Editing a minibinder against an NAD(P)-binding protein

The target is an NAD(P)-binding domain-containing protein from Hyphomicrobiales.

Target sequence: MFAILGATGKIGRTTIAALRERGAPVRAILRDRSRAQEFVDLGCEVAVADMADAGALSDAIDGARAVQVICPIDVRAIDARAEMLRLIETMGEALDKANPELVLAISDYGAEVKSGTGITLLFNALEARLRKLRSRKIFLRSAEHMENSARVTRVAVETGQLHSFHHPLTKLFPTVSAFDVGAIAADLLLEEKDMSLRIVHAEGPRRYTPNDVAAVITSLVARPVVARELPRSQWEAILTRGGLSESYARLVTELYEAHNAGRIDAERDVGEIRRGTSELTEALRQFVTP

Starting binder sequence: MFLLDYLMDEDSSLDDVFERMYKYMLEQVPELEDDRELIKEMFKDSKERAKEYLKEHPDKDETEVLKEFMIEMMLGFFLGLSHIF

A model of the two together, with the target as the first chain:
């Protein structure tokens, strides 16, 4: 039995579908039953648990051989860091009690970096907490999701400008489709390796600059889209005007400063690299057509 | 400016503009289905900021300022989701 947290997200849904296609038994862990039918139709068990309740979460994952975890971030929390750290501890307590044979954690590129990486420091904290488990562990460190560029693609097409926190516009950044991360997670869950800890880096077939992203959009819509650097002095204001909390905006700004400084990458000489097959063109296509 | 033309024409009420903006954002991020009230508050805040700006810049066109503030709000939101699912 494979218990999958974050079942309704892109990664979790993809992992579930891949496991079910291979005939593996799956339990989808949901916040509530409103979306349960989707997973029942795939032949899954369904359990409901509040991620903030260690007892409920432990009961929901009880009896699973392997558990896939992802820790959500509340983008509106007054103290987003403290909120996610609380959820990390709750998740760790539930996993200590349930004690599955294997835990796969969705982590982040740069999770080994101990300071100055904003949001990625929370994944450093997640990994630190999960290292204490008796369970065998897989940390699946994902590059930045291609779907981040997808979300701004229609605005870029309409305005002719692709605004970016990635600087300079000629720098290559690692990226991967979130759907490919979910598929890689399924493969790793089905692999039988006798390792206490396994670190895996998920990356797409190649890296892109912000100029490359704009060029892909231009090619798809056959009209000019130009990448533009967002001035650093405007980042916090742009994010808070977007309705995000000040604490979360600070985490995002620190994250992109670390990306731009080259501090976020696959950890050198550590673990393995798994490559998704999705190119950026494929990931963006549905966002440039009606 | 096709998005701005879709969202705001001369005959649209503010409720109509909100509904079109919400629909547009859902097309980009389907996960926002449960966040309608948040997006409504963001729309209201953006409008209030635009009105404050217009008090200090009475020579600016009201419709163009509202369009600019709405694009800024949607851009900041989408960019802020850049790493999280």

All structures and binding changes here are computed predictions, not measurements.

With the starting binder as the parent sequence, what does E72Y in its fourth helix do?

Result: Predicted affinity decreases, and the edit is dropped. Binder Glu72 rests against target Arg241 and forms a salt bridge with it, whereas tyrosine only grazes target Ile238. The likely cost is giving up a charge pair for a neutral ring that finds little to touch.

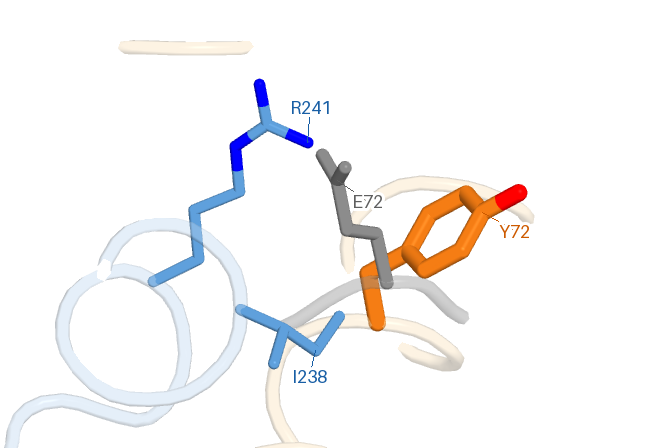
E72Y is shown with target Ile238 and Arg241, with the old side chain gray, the new one orange and target residues blue. The close-ups each come from a single predicted structure, whose polar contacts are dashed; the text counts only contacts that most of the models share.

How about R49W, in the binder's third helix?

Result: Predicted affinity holds steady, so Arg49 stays. Tryptophan keeps the contact with target Arg241 without putting two positive charges together, and binder Ile84 gains a backbone hydrogen bond to target Arg151. Neither change brings a visible benefit.

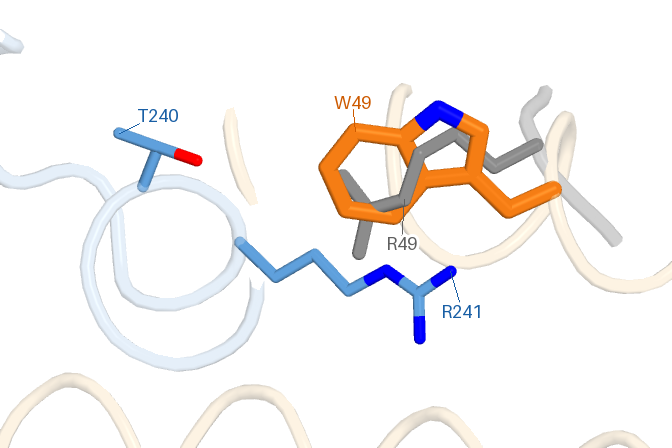
R49W is shown with target Thr240 and Arg241.

What follows from Y24R in the second helix?

Result: There is no appreciable change in predicted affinity, and the edit is not kept. Binder Tyr24 lies against target Arg154, and arginine puts a like charge there instead. The contacts do not explain why this is tolerated.

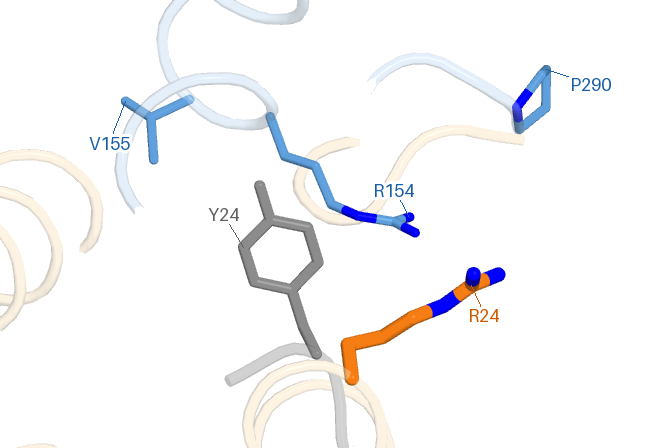
Y24R is shown with target Arg154, Val155 and Pro290.

Does reversing a charge in a binder loop, with E31K, matter?

Result: Predicted affinity is about the same, and the parent sequence stands. Binder Glu31 only brushes target Lys10, and lysine makes no lasting contact, so there was probably little to lose.

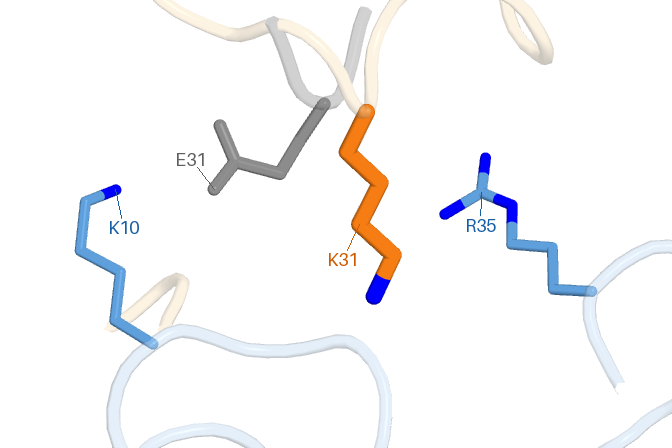
E31K is shown with target Lys10 and Arg35.

What if F2G removes a side chain near the binder's N-terminus?

Result: The candidate matches the parent sequence in predicted affinity and is set aside. Binder Phe2 leans on target Arg223 and makes a backbone hydrogen bond to target Glu158. Glycine retains only a faint touch on Glu158, which suggests that both interactions are dispensable.

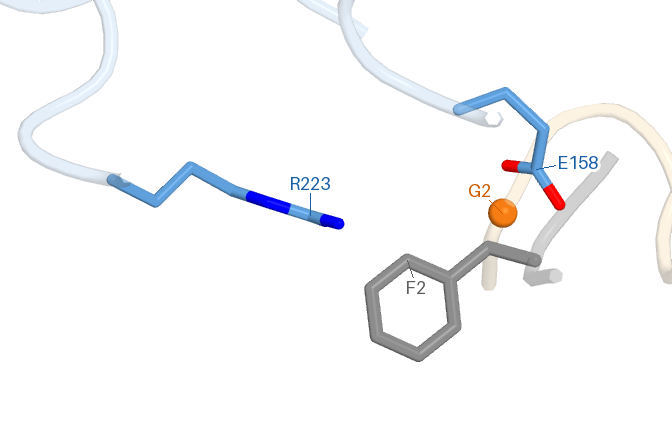
F2G is shown with target Glu158 and Arg223.

Back in the third helix, what does the charge reversal R49E bring?

Result: Predicted affinity stays level, and Arg49 is retained. The new glutamate forms a salt bridge with target Arg241, and binder Ile84 gains its backbone hydrogen bond to target Arg151. However, binder Glu72 loses its close packing with Arg241, so the two acids may be competing for one partner.

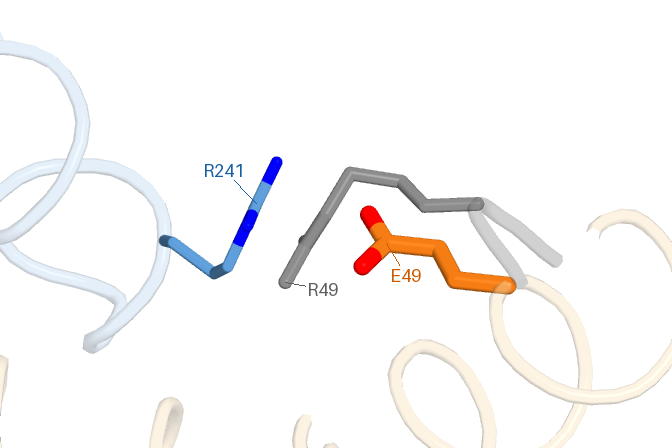
R49E is shown with target Arg241.

How does the binder respond to F85M at its C-terminus?

Result: Predicted affinity hardly moves, so Phe85 remains. The phenylalanine sits against target His145. Methionine keeps that contact, adds target Ile11, Ile106 and Phe123, and makes backbone-to-backbone hydrogen bonds with target Lys10 and Ile11. A richer set of contacts need not mean stronger predicted binding.

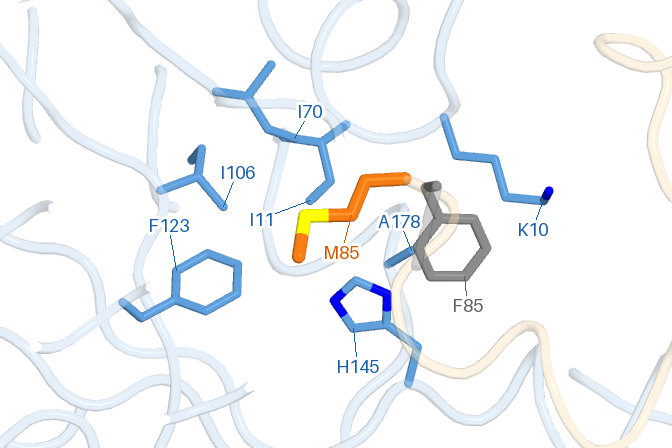
F85M is shown with target residues including Lys10, Ile11, Ile106, Phe123 and His145.

What comes of shortening a third-helix side chain with L38V?

Result: The edit leaves predicted affinity essentially unchanged and is not adopted. Leucine and valine both lie against target Arg76, so either hydrophobic side chain seems able to supply this contact.

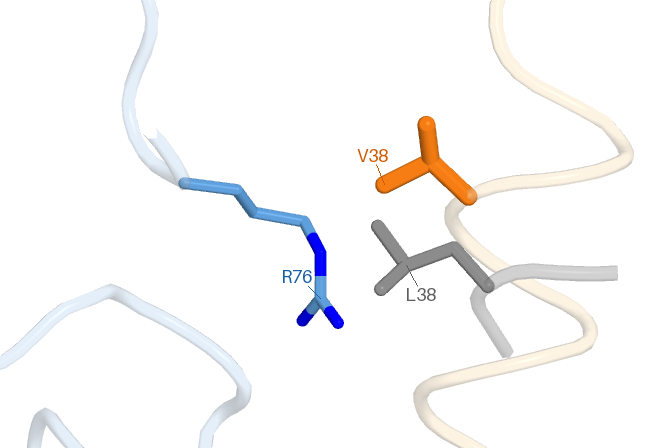
L38V is shown with target Arg76.

And what about I84V, in the binder's C-terminal tail?

Result: No real shift in predicted affinity appears, and Ile84 stays. Isoleucine nestles against target Ile73 and Tyr248, while valine, one carbon smaller, only skims these and target Val75. A snug fit here appears not to be essential.

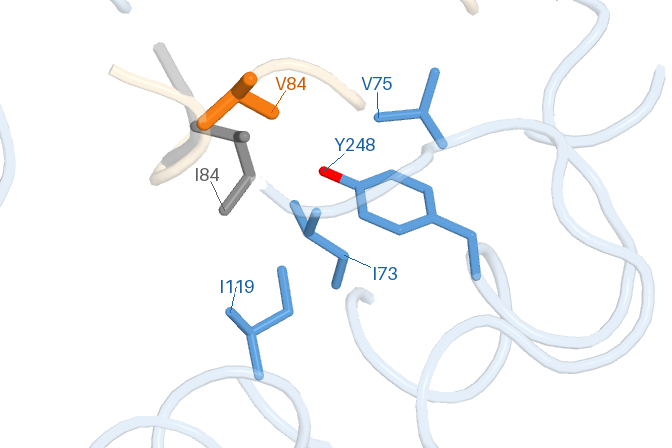
I84V is shown with target Ile73, Val75, Ile119 and Tyr248.

What happens when F2R puts a positive charge in the N-terminal loop?

Result: Predicted affinity is much as before, and the parent sequence is kept. Arginine trades the ring's contact with target Arg223 for packing and a salt bridge with target Glu158. Elsewhere, binder Glu72 loses its packing with target Arg241, so gains and losses may cancel.

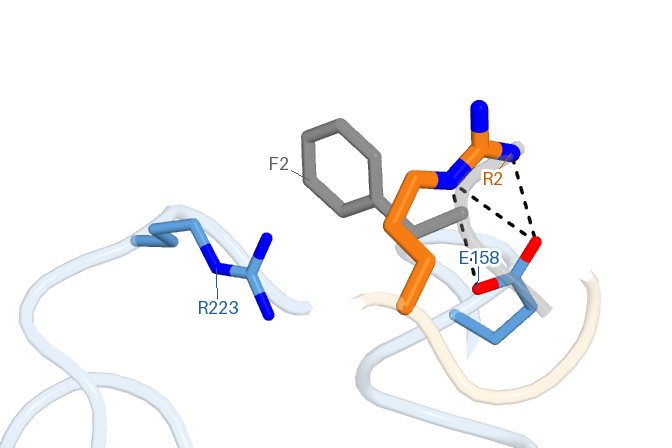
F2R is shown with target Glu158 and Arg223.

How does a branched hydrophobic side chain fare in the third helix, with R49I?

Result: This candidate is level in predicted affinity and is passed over. Isoleucine removes the like-charge pairing but scarcely reaches target Arg241. With arginine, tryptophan, glutamate and isoleucine all faring alike, binder position 49 probably contributes little.

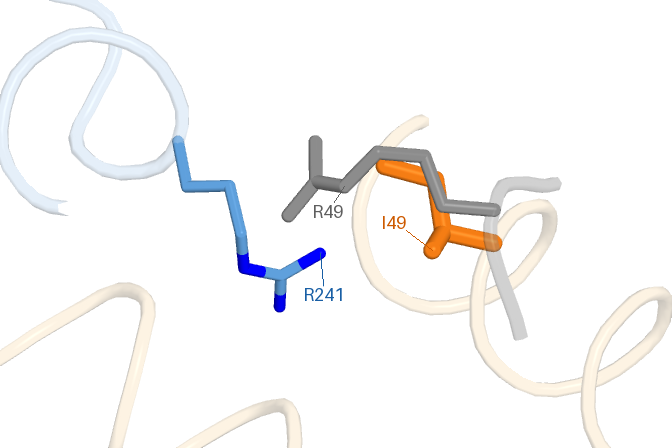
R49I is shown with target Arg241.

What does Q28M do in the second helix?

Result: Predicted affinity increases, and this candidate becomes the parent sequence. Binder Gln28 only brushes target Arg151, Arg154 and Phe287, whereas methionine settles against Arg154 and Phe287. Its flexible, nonpolar side chain plausibly suits an aromatic ring and an arginine's hydrocarbon stem better than an amide does. Elsewhere, binder Asp45 gains a salt bridge with target Arg76, and binder Phe85 loses its packing with target His145.

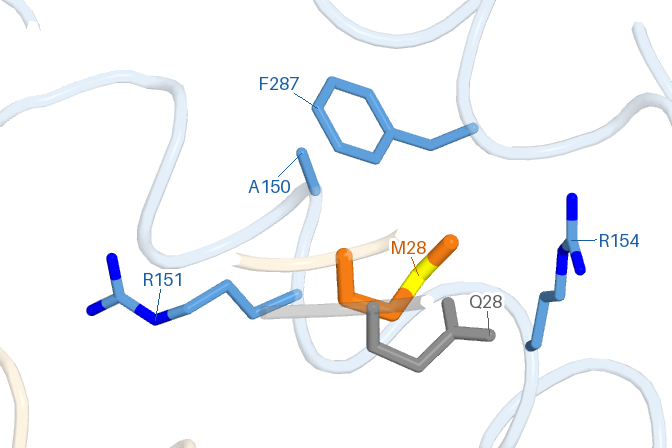
Q28M is shown with target Ala150, Arg151, Arg154 and Phe287.

With binder Met28 in place, what is the effect of G76W in the fourth helix?

Result: Predicted affinity decreases sharply, and the edit is discarded. Binder Gly76 lightly touches target Ile238, Leu239, Gly242 and Leu244. Tryptophan presses against target Ile238 and Arg241, and the binder shifts on the target. Binder Met28 loses its packing with target Arg154, while binder Glu31 and Asp45 lose their salt bridges to target Lys10 and Arg76, respectively. The double ring probably cannot fit without disturbing distant contacts.

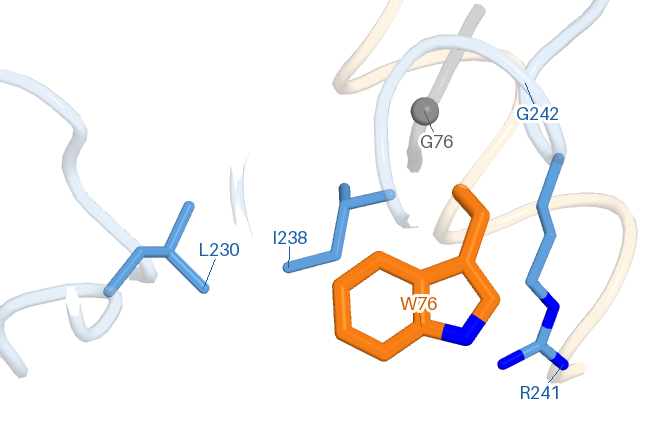
G76W is shown with target Leu230, Ile238, Arg241 and Gly242.

What about G76Y at the same position?

Result: Predicted affinity stays close to that of the parent sequence, which keeps Gly76. Tyrosine also lies against target Ile238 and Arg241. Binder Met28 again loses its packing with target Arg154, while binder Glu33 gains contact with target Arg35. The site apparently has room for a single ring, though filling it earns nothing.

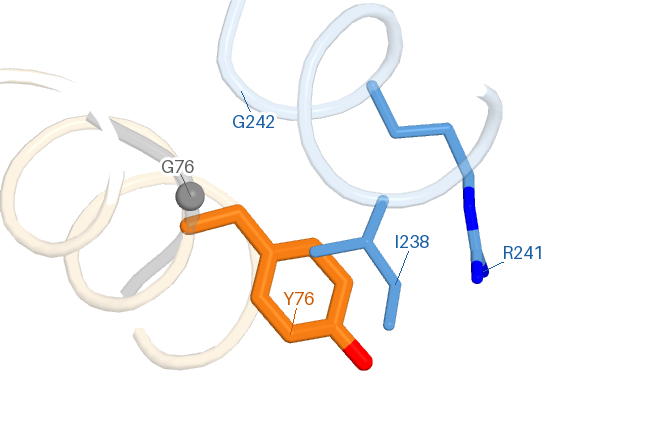
G76Y is shown with target Ile238, Arg241 and Gly242.

How does L4F, in the first helix, turn out?

Result: Predicted affinity increases, and the edit is carried forward. Binder Leu4 hardly reaches target Glu158, whereas phenylalanine rests against it, perhaps because the ring offers a broader surface. Binder Met28 moves its packing from target Arg154 to Arg151, and binder Glu33 gains a hydrogen bond to target Thr8 while nearing the like charge of target Asp32. Binder Val29 loses its packing with target Arg151, and binder Asp45 its salt bridge with target Arg76. With so much rearranged, the benefit may not come from the ring's contact alone.

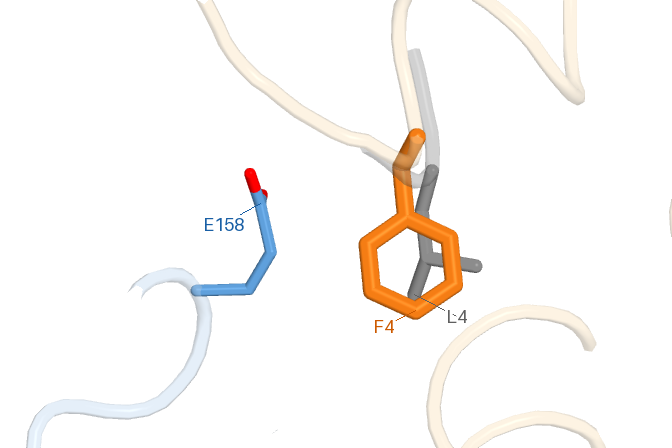
L4F is shown with target Glu158.

The best design overall combines Q28M and L4F, with a confidently modelled interface and a large increase in predicted affinity over the start.

Final binder sequence: MFLFDYLMDEDSSLDDVFERMYKYMLEMVPELEDDRELIKEMFKDSKERAKEYLKEHPDKDETEVLKEFMIEMMLGFFLGLSHIF

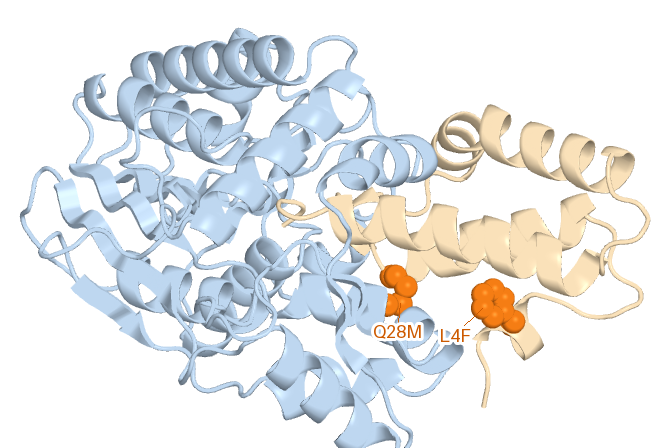
The final complex is shown with the target pale blue, the binder pale orange and the Q28M and L4F side chains as orange spheres.

What, then, does this target want from a binder? The predictions favor nonpolar side chains that turn glancing contacts into close ones: methionine at binder position 28, against target Arg151 and Phe287, and phenylalanine at position 4, against target Glu158. They also favor keeping glutamate at binder position 72, paired with target Arg241.

Much of the modelled interface comes from the binder's fourth helix and tail. Its hydrophobic Met74, Leu75, Phe78 and Leu79 cover target Val152, Val155, His163 and Phe165. Binder His83 hydrogen bonds to target Asp108, and backbone hydrogen bonds tie the tail to target Lys10, Ile11, Asn148 and Arg151. Those helix residues and His83 were never edited, so their importance is inferred from structure alone.

The predictions argue against tryptophan at binder position 76 and against trading the Glu72 salt bridge for tyrosine. New salt bridges from binder positions 2 and 49 bring no predicted gain, so a nearby target charge is not by itself a reason to add its opposite.